Notebook on a nanobody against a DUF2250 domain-containing protein

The target is a DUF2250 domain-containing protein from Thermodesulfobacterium, and the binder is a nanobody of 118 residues. Structures and binding outcomes alike are computed, the latter from a model's own scoring of the interface; nothing here is measured.

Target sequence: MSKTSLPWEKLDHKDWEILKDLYKDGADCAKFIARRFGWDLKETIEKLKKLEKEKFLKRVKGRFAIIRGKLKHMNHTYYEVTREVKLYFRRSKYSFKRS

Starting nanobody: EVQLVESGGGLVQPGGSLRLSCAASDYTGVLHSMGWYRQAPGKGREFVAAINRGGRIDYADSVKGRFTISRDNSKNTVYLQMNSLRAEDTAVYYCAAIDIRGGVTWYWGQGTQVTVSS

Structure prediction before any mutation:
């Protein structure tokens, strides 16, 4: 178990939307995340970089990966949640369903 | 379990103002984040604004400069002052909260109707 907790308190509402989305539906890239949420692409890129730097996200490695059920050539930077984020969400008592 | 109760919705003319409130009950402490989403008929849920317990604020681009979010941490209550209302602001507005104790939990209110007559 990590001796230092991730800086959960610093996450804003949009950060939580990103983490929830990637936890529930798997890795994705800034382009598709921004399109899905209706957000500015540049802002989304910067949020993903920050989340990676703070160890909430990590980059998907390899030349090919299965991304949301499809085999993709890695021509974008794809992010997935880290193990610590996965463990944190497993303790959650509620999962979101589309309204 | 945390319950969120919205108030302040109603019918208003274009250019008018409304103030929404949302109080959380059955929660000890200060909720991590509170905010507002909205949903117009036939459309998906849209983020509007949110404020963390430390005061950090986020707005959707479509509402910046017109809407102001604030909170009273002692009451676990969030407010949305909506000015310069437009027809496209017509929607059901939902209060949302995030609790991060022992994992992450999202709470939703029942919604309050805001109608801007045009």
């Amino acid at each position: 178990m990590s001796k230092t907790s991730l800086p959960w308190e610093k996450l804003d509402h949009k950060d939580w939307e990103i983490l929830k989305d990637l936890y529930k539906d798997g890795a994705d890239c800034a382009k598709f995340i921004a399109r899905r949420f209706g957000w500015d692409l540049k802002e989304t890129i910067e949020k993903l970089k920050k989340l990676e730097k703070e160890k909430f996200l990590k980059r998907v490695k390899g030349r090919f990966a299965i991304i949301r059920g499809k085999l993709k050539h890695m021509n974008h930077t794809y992010y997935e949640v880290t193990r610590e984020v996965k463990l944190y969400f497993r303790r959650s008592k509620y999962s979101f369903k589309r309204s | 379990e945390v319950q969120l109760v919205e108030s302040g919705g109603g019918l208003v003319q274009p250019g008018g103002s409304l103030r929404l409130s949302c109080a959380a009950s059955d929660y000890t402490g200060v909720l991590h984040s509170m905010g507002w989403y909205r949903q117009a008929p036939g459309k998906g849920r849209e983020f509007v604004a949110a404020i963390n317990r430390g005061g950090r604020i986020d707005y959707a681009d479509s509402v910046k400069g017109r809407f102001t979010i604030s909170r009273d941490n002692s009451k676990n209550t969030v407010y949305l002052q909506m000015n310069s209302l437009r027809a496209e602001d017509t929607a059901v507005y939902y209060c949302a909260a995030i609790d991060i104790r022992g994992g992450v939990t999202w709470y939703w209110g029942q919604g309050t109707q805001v109608t801007v007559s045009s």

Residues are numbered sequentially along each chain, not by an antibody scheme. In the starting pose, the binder's CDR3 lies against the target's Trp16, with Ile98, Ile100, Val104 and Trp106 all touching it. His32 in CDR1 also meets Trp16, and Arg53 in CDR2 forms a salt bridge with the target's Glu9. The rest of CDR2 runs along the target's Lys10 to Lys14. Each design below is compared with the parent sequence, meaning the best one so far.

The first design carries Ile98→Leu/Ile100→His, both in CDR3. In the parent sequence, Ile98 packs against the target's His13 and Trp16. Ile100 packs against Trp8 and Trp16, and its backbone hydrogen-bonds to Tyr88.

Ile98→Leu/Ile100→His vs. the parent sequence (predicted binding): large advantage to the parent sequence. The model finds no pose it trusts for the variant. Histidine is more polar than isoleucine, which probably suits the two tryptophans less well, though the pair of mutations cannot be separated.

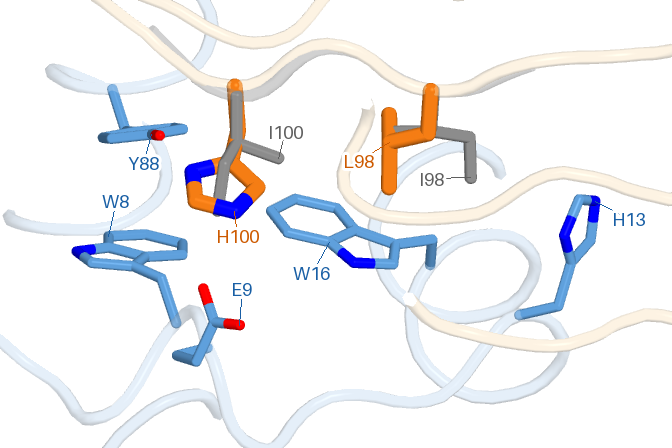
Ile98→Leu and Ile100→His laid onto the earlier pose, with the old side chains gray, the new ones orange and the target's Trp8, Glu9, His13, Trp16 and Tyr88 blue. Here and below, any dashes link polar atoms that lie close in one sampled model; the text follows the consensus of the predictions, so the two can differ.

The next design returns to the parent sequence and tests Asn52→Ala/Ile98→Ser. Asn52, in CDR2, hydrogen-bonds to the backbone of the target's Leu11; Ile98 has the contacts already described.

This binder is predicted to bind far more weakly than the parent sequence, again without a dependable pose. Alanine cannot make the side-chain hydrogen bond, and serine offers little hydrophobic surface, so either loss may contribute.

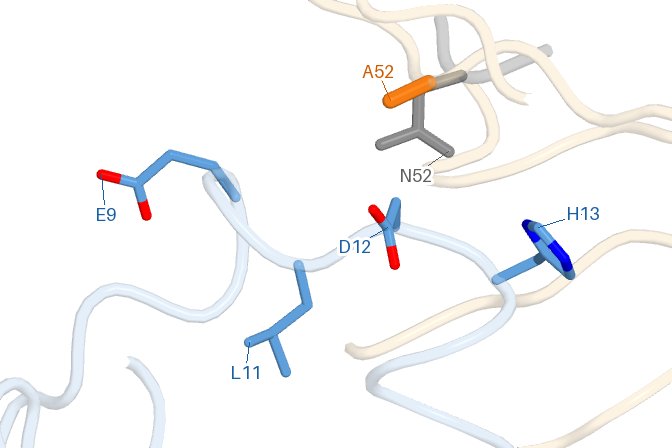
Asn52→Ala beside the target's Glu9, Leu11, Asp12 and His13.

Now three CDR3 mutations come together: Gly102→Gln/Gly103→Tyr/Trp106→Val. The two glycines only graze the target, around Tyr88, Arg91 and Ser92. Trp106 covers much more, packing on His13, Trp16, Glu17, Lys20 and Phe96.

Relative to the parent sequence, the triple mutation makes the predicted interaction with the target much weaker, and no credible pose emerges. Valine is far smaller than tryptophan and has no aromatic ring, so lost coverage is a likely factor. The side chains added at the glycines may also matter.

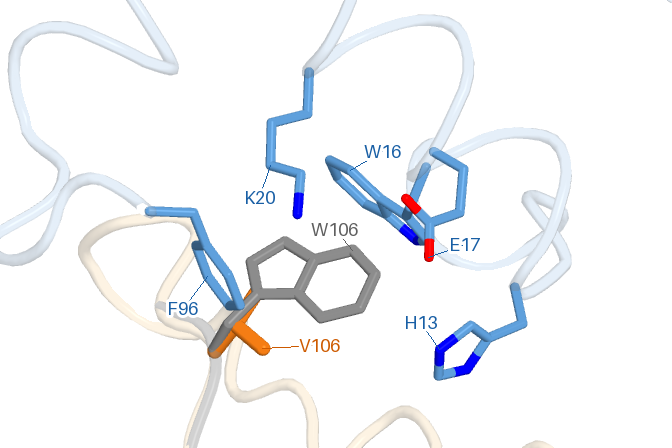
Trp106→Val laid onto the earlier pose, with the target's His13, Trp16, Glu17, Lys20 and Phe96.

Arg101→Ser/Val104→Phe stays in CDR3. Arg101 has no steady contact with the target. Val104 packs on Trp16, Tyr88 and Phe89, and its backbone hydrogen-bonds to Ser92.

Summary line: Arg101→Ser/Val104→Phe and predicted binding to the target. Direction: steeply downward. The variant's placement is unreliable. Phenylalanine is bulkier than valine and may not fit where Val104 sits among the target's aromatic residues.

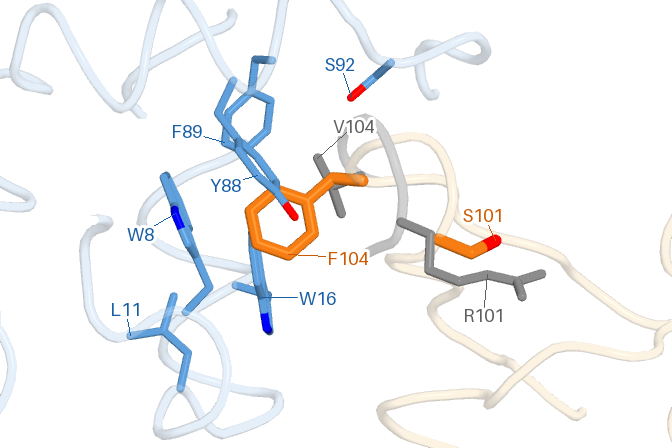
Val104→Phe and Arg101→Ser laid onto the earlier pose, with the target's Trp8, Leu11, Trp16, Tyr88, Phe89 and Ser92.

Asn52→Thr/Asp58→Asn moves to CDR2. Asn52 holds the backbone of Leu11, as before. Asp58 packs on the target's Lys14 but also lies near Asp12, which carries the same negative charge.

Bearing these two mutations, the binder is predicted to bind the target more strongly, a plain improvement. Asn58 now hydrogen-bonds to Asp12 and to the backbone of His13 and Lys14, while Thr52 gives up the Leu11 bond and packs on Asp12. Removing a negative charge beside Asp12 is a likely reason, although the share owed to Thr52 is unknown. Both mutations are carried forward.

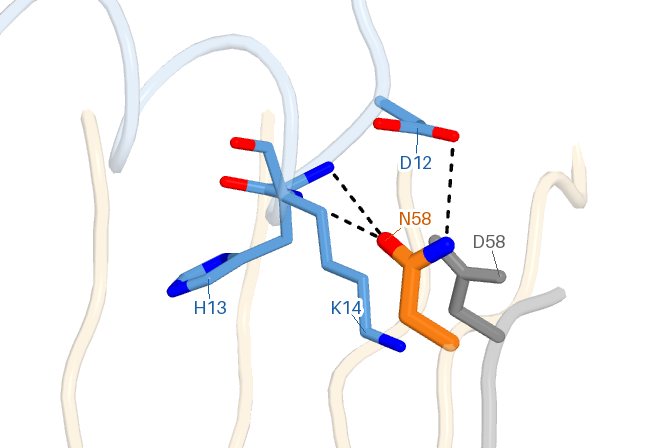
Asp58→Asn beside the target's Asp12, His13 and Lys14.

On this new parent sequence comes Ser33→Asn/Ile100→Val. Ser33, in CDR1, hydrogen-bonds to the target's His13. Ile100 still packs on Trp8 and Trp16.

Ser33→Asn/Ile100→Val vs. the parent sequence (predicted binding): the parent sequence has the advantage, by a wide margin. The model cannot place the variant with confidence. Valine is slightly smaller than isoleucine and may cover the tryptophans less well; asparagine's extra size at position 33 is an equally open explanation.

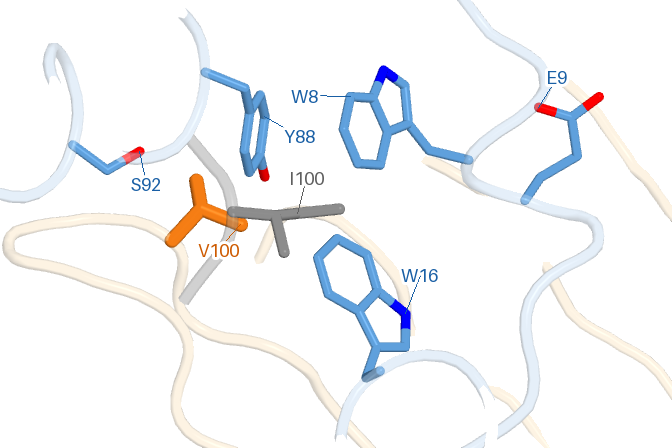
Ile100→Val with the target's Trp8, Glu9, Trp16, Tyr88 and Ser92.

Ser33→Tyr/Arg56→Pro/Thr105→Ile touches three loops. Ser33 bonds to His13, Arg56 hydrogen-bonds to the backbone of Lys10 and packs on Lys10 and Asp12, and Thr105 merely brushes Lys93.

The model expects this binder to bind much more weakly than the parent sequence, and its pose is not trustworthy. Proline cannot replace arginine's hydrogen bond or charge, and tyrosine is much larger than serine. Which change matters most is unresolved.

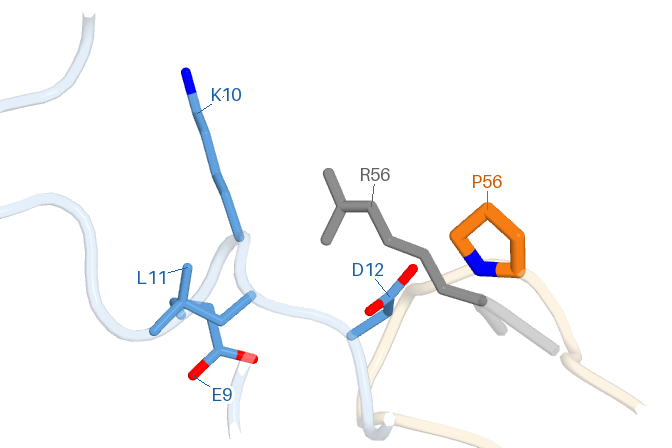
Arg56→Pro laid onto the earlier pose, with the target's Glu9, Lys10, Leu11 and Asp12.

His32→Gln/Arg56→Ser/Arg101→Ser follows. His32 packs on Glu9 and Trp16, and hydrogen-bonds to Trp16 and to the backbone of Leu11. Arg56 has its Lys10 and Asp12 contacts, and Arg101 still touches nothing steadily.

Relative to the parent sequence, the mutations make the predicted interaction much weaker. Here a pose is available: Gln32 keeps to Glu9 and loses Trp16 and Leu11, Ser56 only grazes Asp12, and the binder's Phe47 comes off Lys14. The loss of the aromatic histidine from Trp16 is a plausible cause.

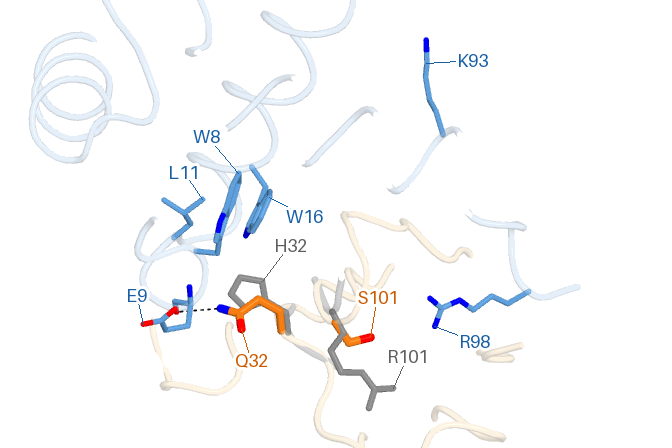
His32→Gln and Arg101→Ser with the target's Trp8, Glu9, Leu11, Trp16, Lys93 and Arg98.

Asn58→Tyr/Asp99→Met/Arg101→Pro revisits position 58, where Asn58 bonds to Asp12 and to the backbone of His13 and Lys14. Neither Asp99 nor Arg101 has a steady contact.

Summary line: Asn58→Tyr/Asp99→Met/Arg101→Pro and predicted binding to the target. Direction: downward, by a large step. No firm pose results. Tyrosine is much bulkier than asparagine and lacks its amide, so it probably cannot reproduce that bonding, but the CDR3 changes are not excluded.

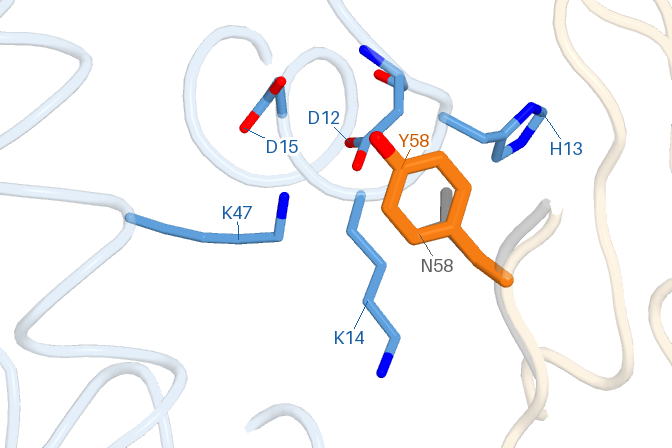
Asn58→Tyr laid onto the earlier pose, with the target's Asp12, His13, Lys14, Asp15 and Lys47.

Ile98→Leu/Gly103→Ala/Tyr107→Gln is a milder-looking set. Ile98 packs on His13 and Trp16; Gly103 skims Tyr88 and Arg91, and Tyr107 skims Ser95.

With these mutations the binder is predicted to bind the target far less strongly, and its pose is left uncertain. Leucine is as hydrophobic as isoleucine and of equal size, so those properties do not explain the drop. A difference in shape could, as could either partner mutation.

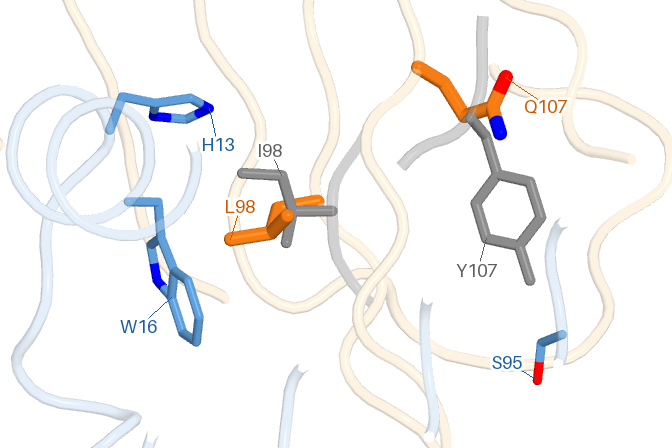
Ile98→Leu and Tyr107→Gln with the target's His13, Trp16 and Ser95.

Arg56→Ser/Tyr59→Phe/Arg101→Ser combines two earlier mutations with a new one. Arg56 touches Lys10 and Asp12, Tyr59 bonds to Lys14 through its backbone, and Arg101 is free of steady contact.

Arg56→Ser/Tyr59→Phe/Arg101→Ser vs. the parent sequence (predicted binding): clear advantage to the variant. Ser56 barely reaches Asp12, Phe59 keeps the backbone bond, and Ser101 still makes no steady contact. The contacts therefore do not explain the gain, and no single mutation can be credited. All three join the parent sequence.

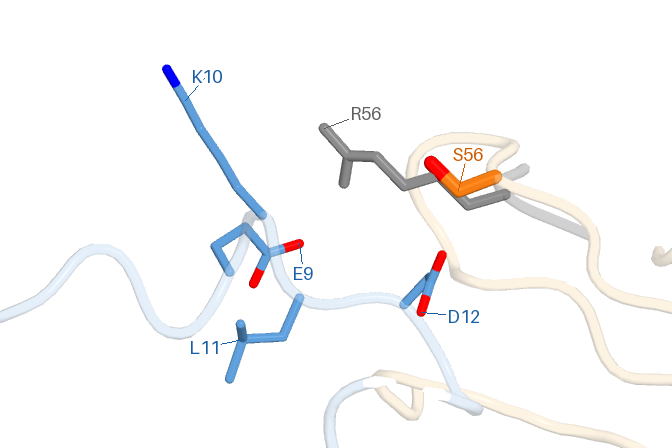
Arg56→Ser with the target's Glu9, Lys10, Leu11 and Asp12.

His32→Asn/Phe59→Tyr/Gly102→Val restores the original Tyr59 and alters two other sites. His32 spans Glu9, Leu11 and Trp16, Phe59 has its backbone bond to Lys14, and Gly102 grazes Arg91.

This binder is predicted to bind much more weakly than the parent sequence. Asn32 retains contact with Trp16 and Leu11, but Tyr59 loses its bond, Arg53 its salt bridge with Glu9, and Ile98 its packing on His13. New contacts from Ile100 to Glu9 and from Gly103 to Tyr88 evidently do not compensate.

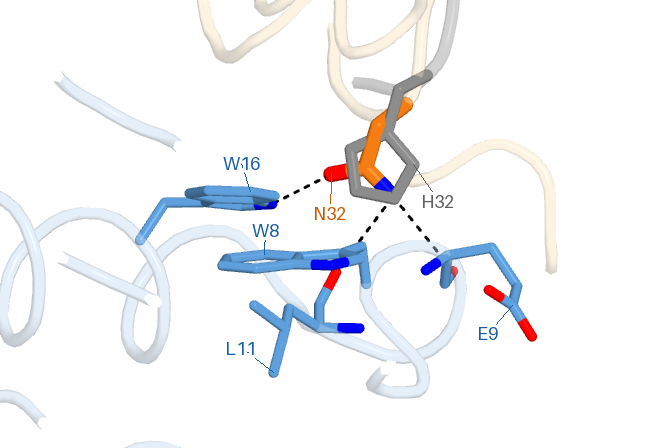
His32→Asn with the target's Trp8, Glu9, Leu11 and Trp16.

Ser33→Val/Asn58→Leu/Tyr107→Met replaces three polar residues with hydrophobic ones. Ser33 bonds to His13 and Asn58 to Asp12, His13 and Lys14; Tyr107 now has no steady contact.

Relative to the parent sequence, these mutations make the predicted interaction much weaker, with no pose to rely on. Neither valine nor leucine has a side chain able to hydrogen-bond, so the lost polar contacts are a reasonable suspect.

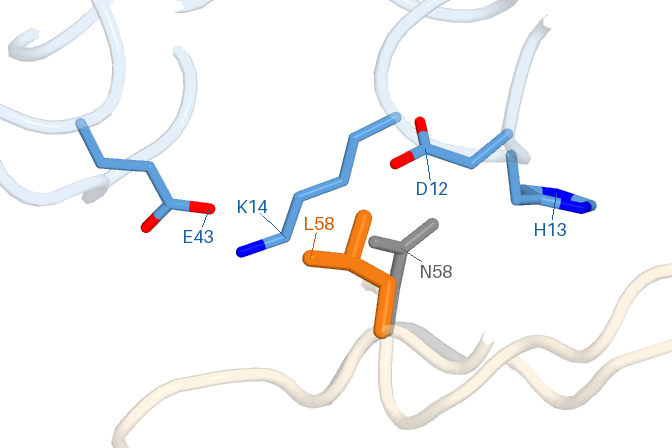
Asn58→Leu laid onto the earlier pose, with the target's Asp12, His13, Lys14 and Glu43.

Ala50→Leu/Asn58→Tyr/Trp106→Leu enlarges two CDR2 residues and shrinks one in CDR3. Ala50 packs on His13, Asn58 keeps its hydrogen bonds, and Trp106 packs on Trp16, Lys20 and Phe96.

Summary line: Ala50→Leu/Asn58→Tyr/Trp106→Leu and predicted binding to the target. Direction: sharply downward, with the variant's pose unsettled. Added bulk in CDR2 and the lost aromatic ring at 106 may each contribute.

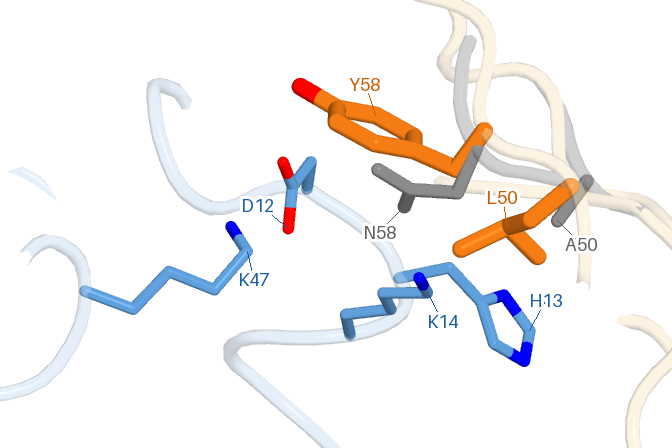
Asn58→Tyr and Ala50→Leu laid onto the earlier pose, with the target's Asp12, His13, Lys14 and Lys47.

Arg53→Ser/Ile100→Val pairs a charged site with a hydrophobic one. Arg53 forms the salt bridge with Glu9, and Ile100 packs on Trp8 and Trp16.

Bearing both, the binder is predicted to bind the target far less strongly, and the model commits to no pose. Serine has no charge to pair with Glu9, a likely cost, with the smaller valine possibly adding to it.

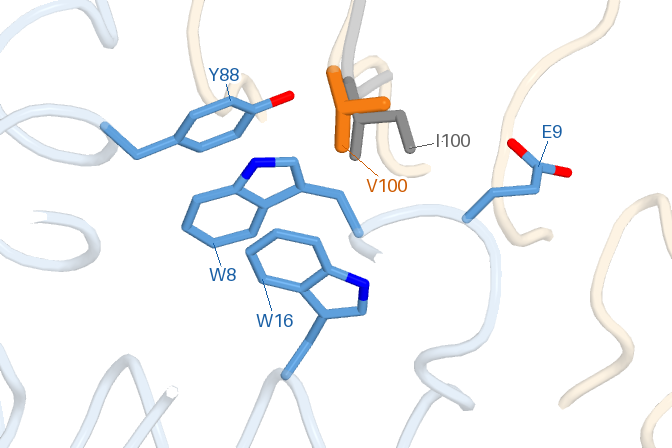
Ile100→Val laid onto the earlier pose, with the target's Trp8, Glu9, Trp16 and Tyr88.

Arg53→Tyr/Tyr107→Lys tests the same salt bridge with a large aromatic residue, and puts a positive charge at position 107, where the tyrosine has no steady contact.

The parent sequence keeps a large predicted advantage in binding, and the variant has no dependable pose. Tyrosine, like serine, cannot supply the positive charge that faces Glu9, though the new lysine may also play a part.

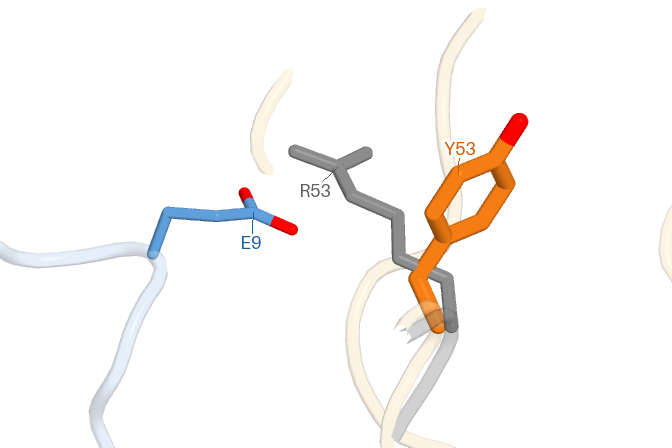
Arg53→Tyr laid onto the earlier pose, with the target's Glu9.

The overall best is therefore the starting nanobody with Asn52→Thr, Arg56→Ser, Asp58→Asn, Tyr59→Phe and Arg101→Ser. It is predicted to bind far better than the start.

Final nanobody: EVQLVESGGGLVQPGGSLRLSCAASDYTGVLHSMGWYRQAPGKGREFVAAITRGGSINFADSVKGRFTISRDNSKNTVYLQMNSLRAEDTAVYYCAAIDISGGVTWYWGQGTQVTVSS

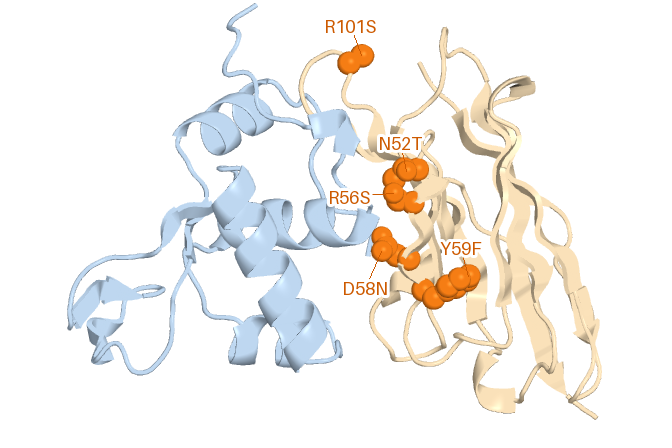
The whole final complex, with the target pale blue, the binder pale orange and the side chains that differ from the start shown as orange spheres.

What this target appears to want is a hydrophobic CDR3 set against Trp16 and its neighbors. The predictions favor isoleucine at 98 and 100, valine at 104 and tryptophan at 106; every design that changes one of these falls far behind, although always with other mutations present. They also favor histidine at 32, serine at 33 to bond with His13, and arginine at 53 to pair with Glu9.

Near Asp12 and Lys14, they favor a compact, neutral, hydrogen-bonding residue at 58. Asparagine does well there alongside Thr52, while tyrosine and leucine appear only in designs that fare badly. A negative charge beside Asp12 is best avoided. Serine at 56 and 101 with phenylalanine at 59 works as a set, for reasons the contacts leave open. Since no mutation is tested alone, each of these preferences remains a computed lead, not an established rule.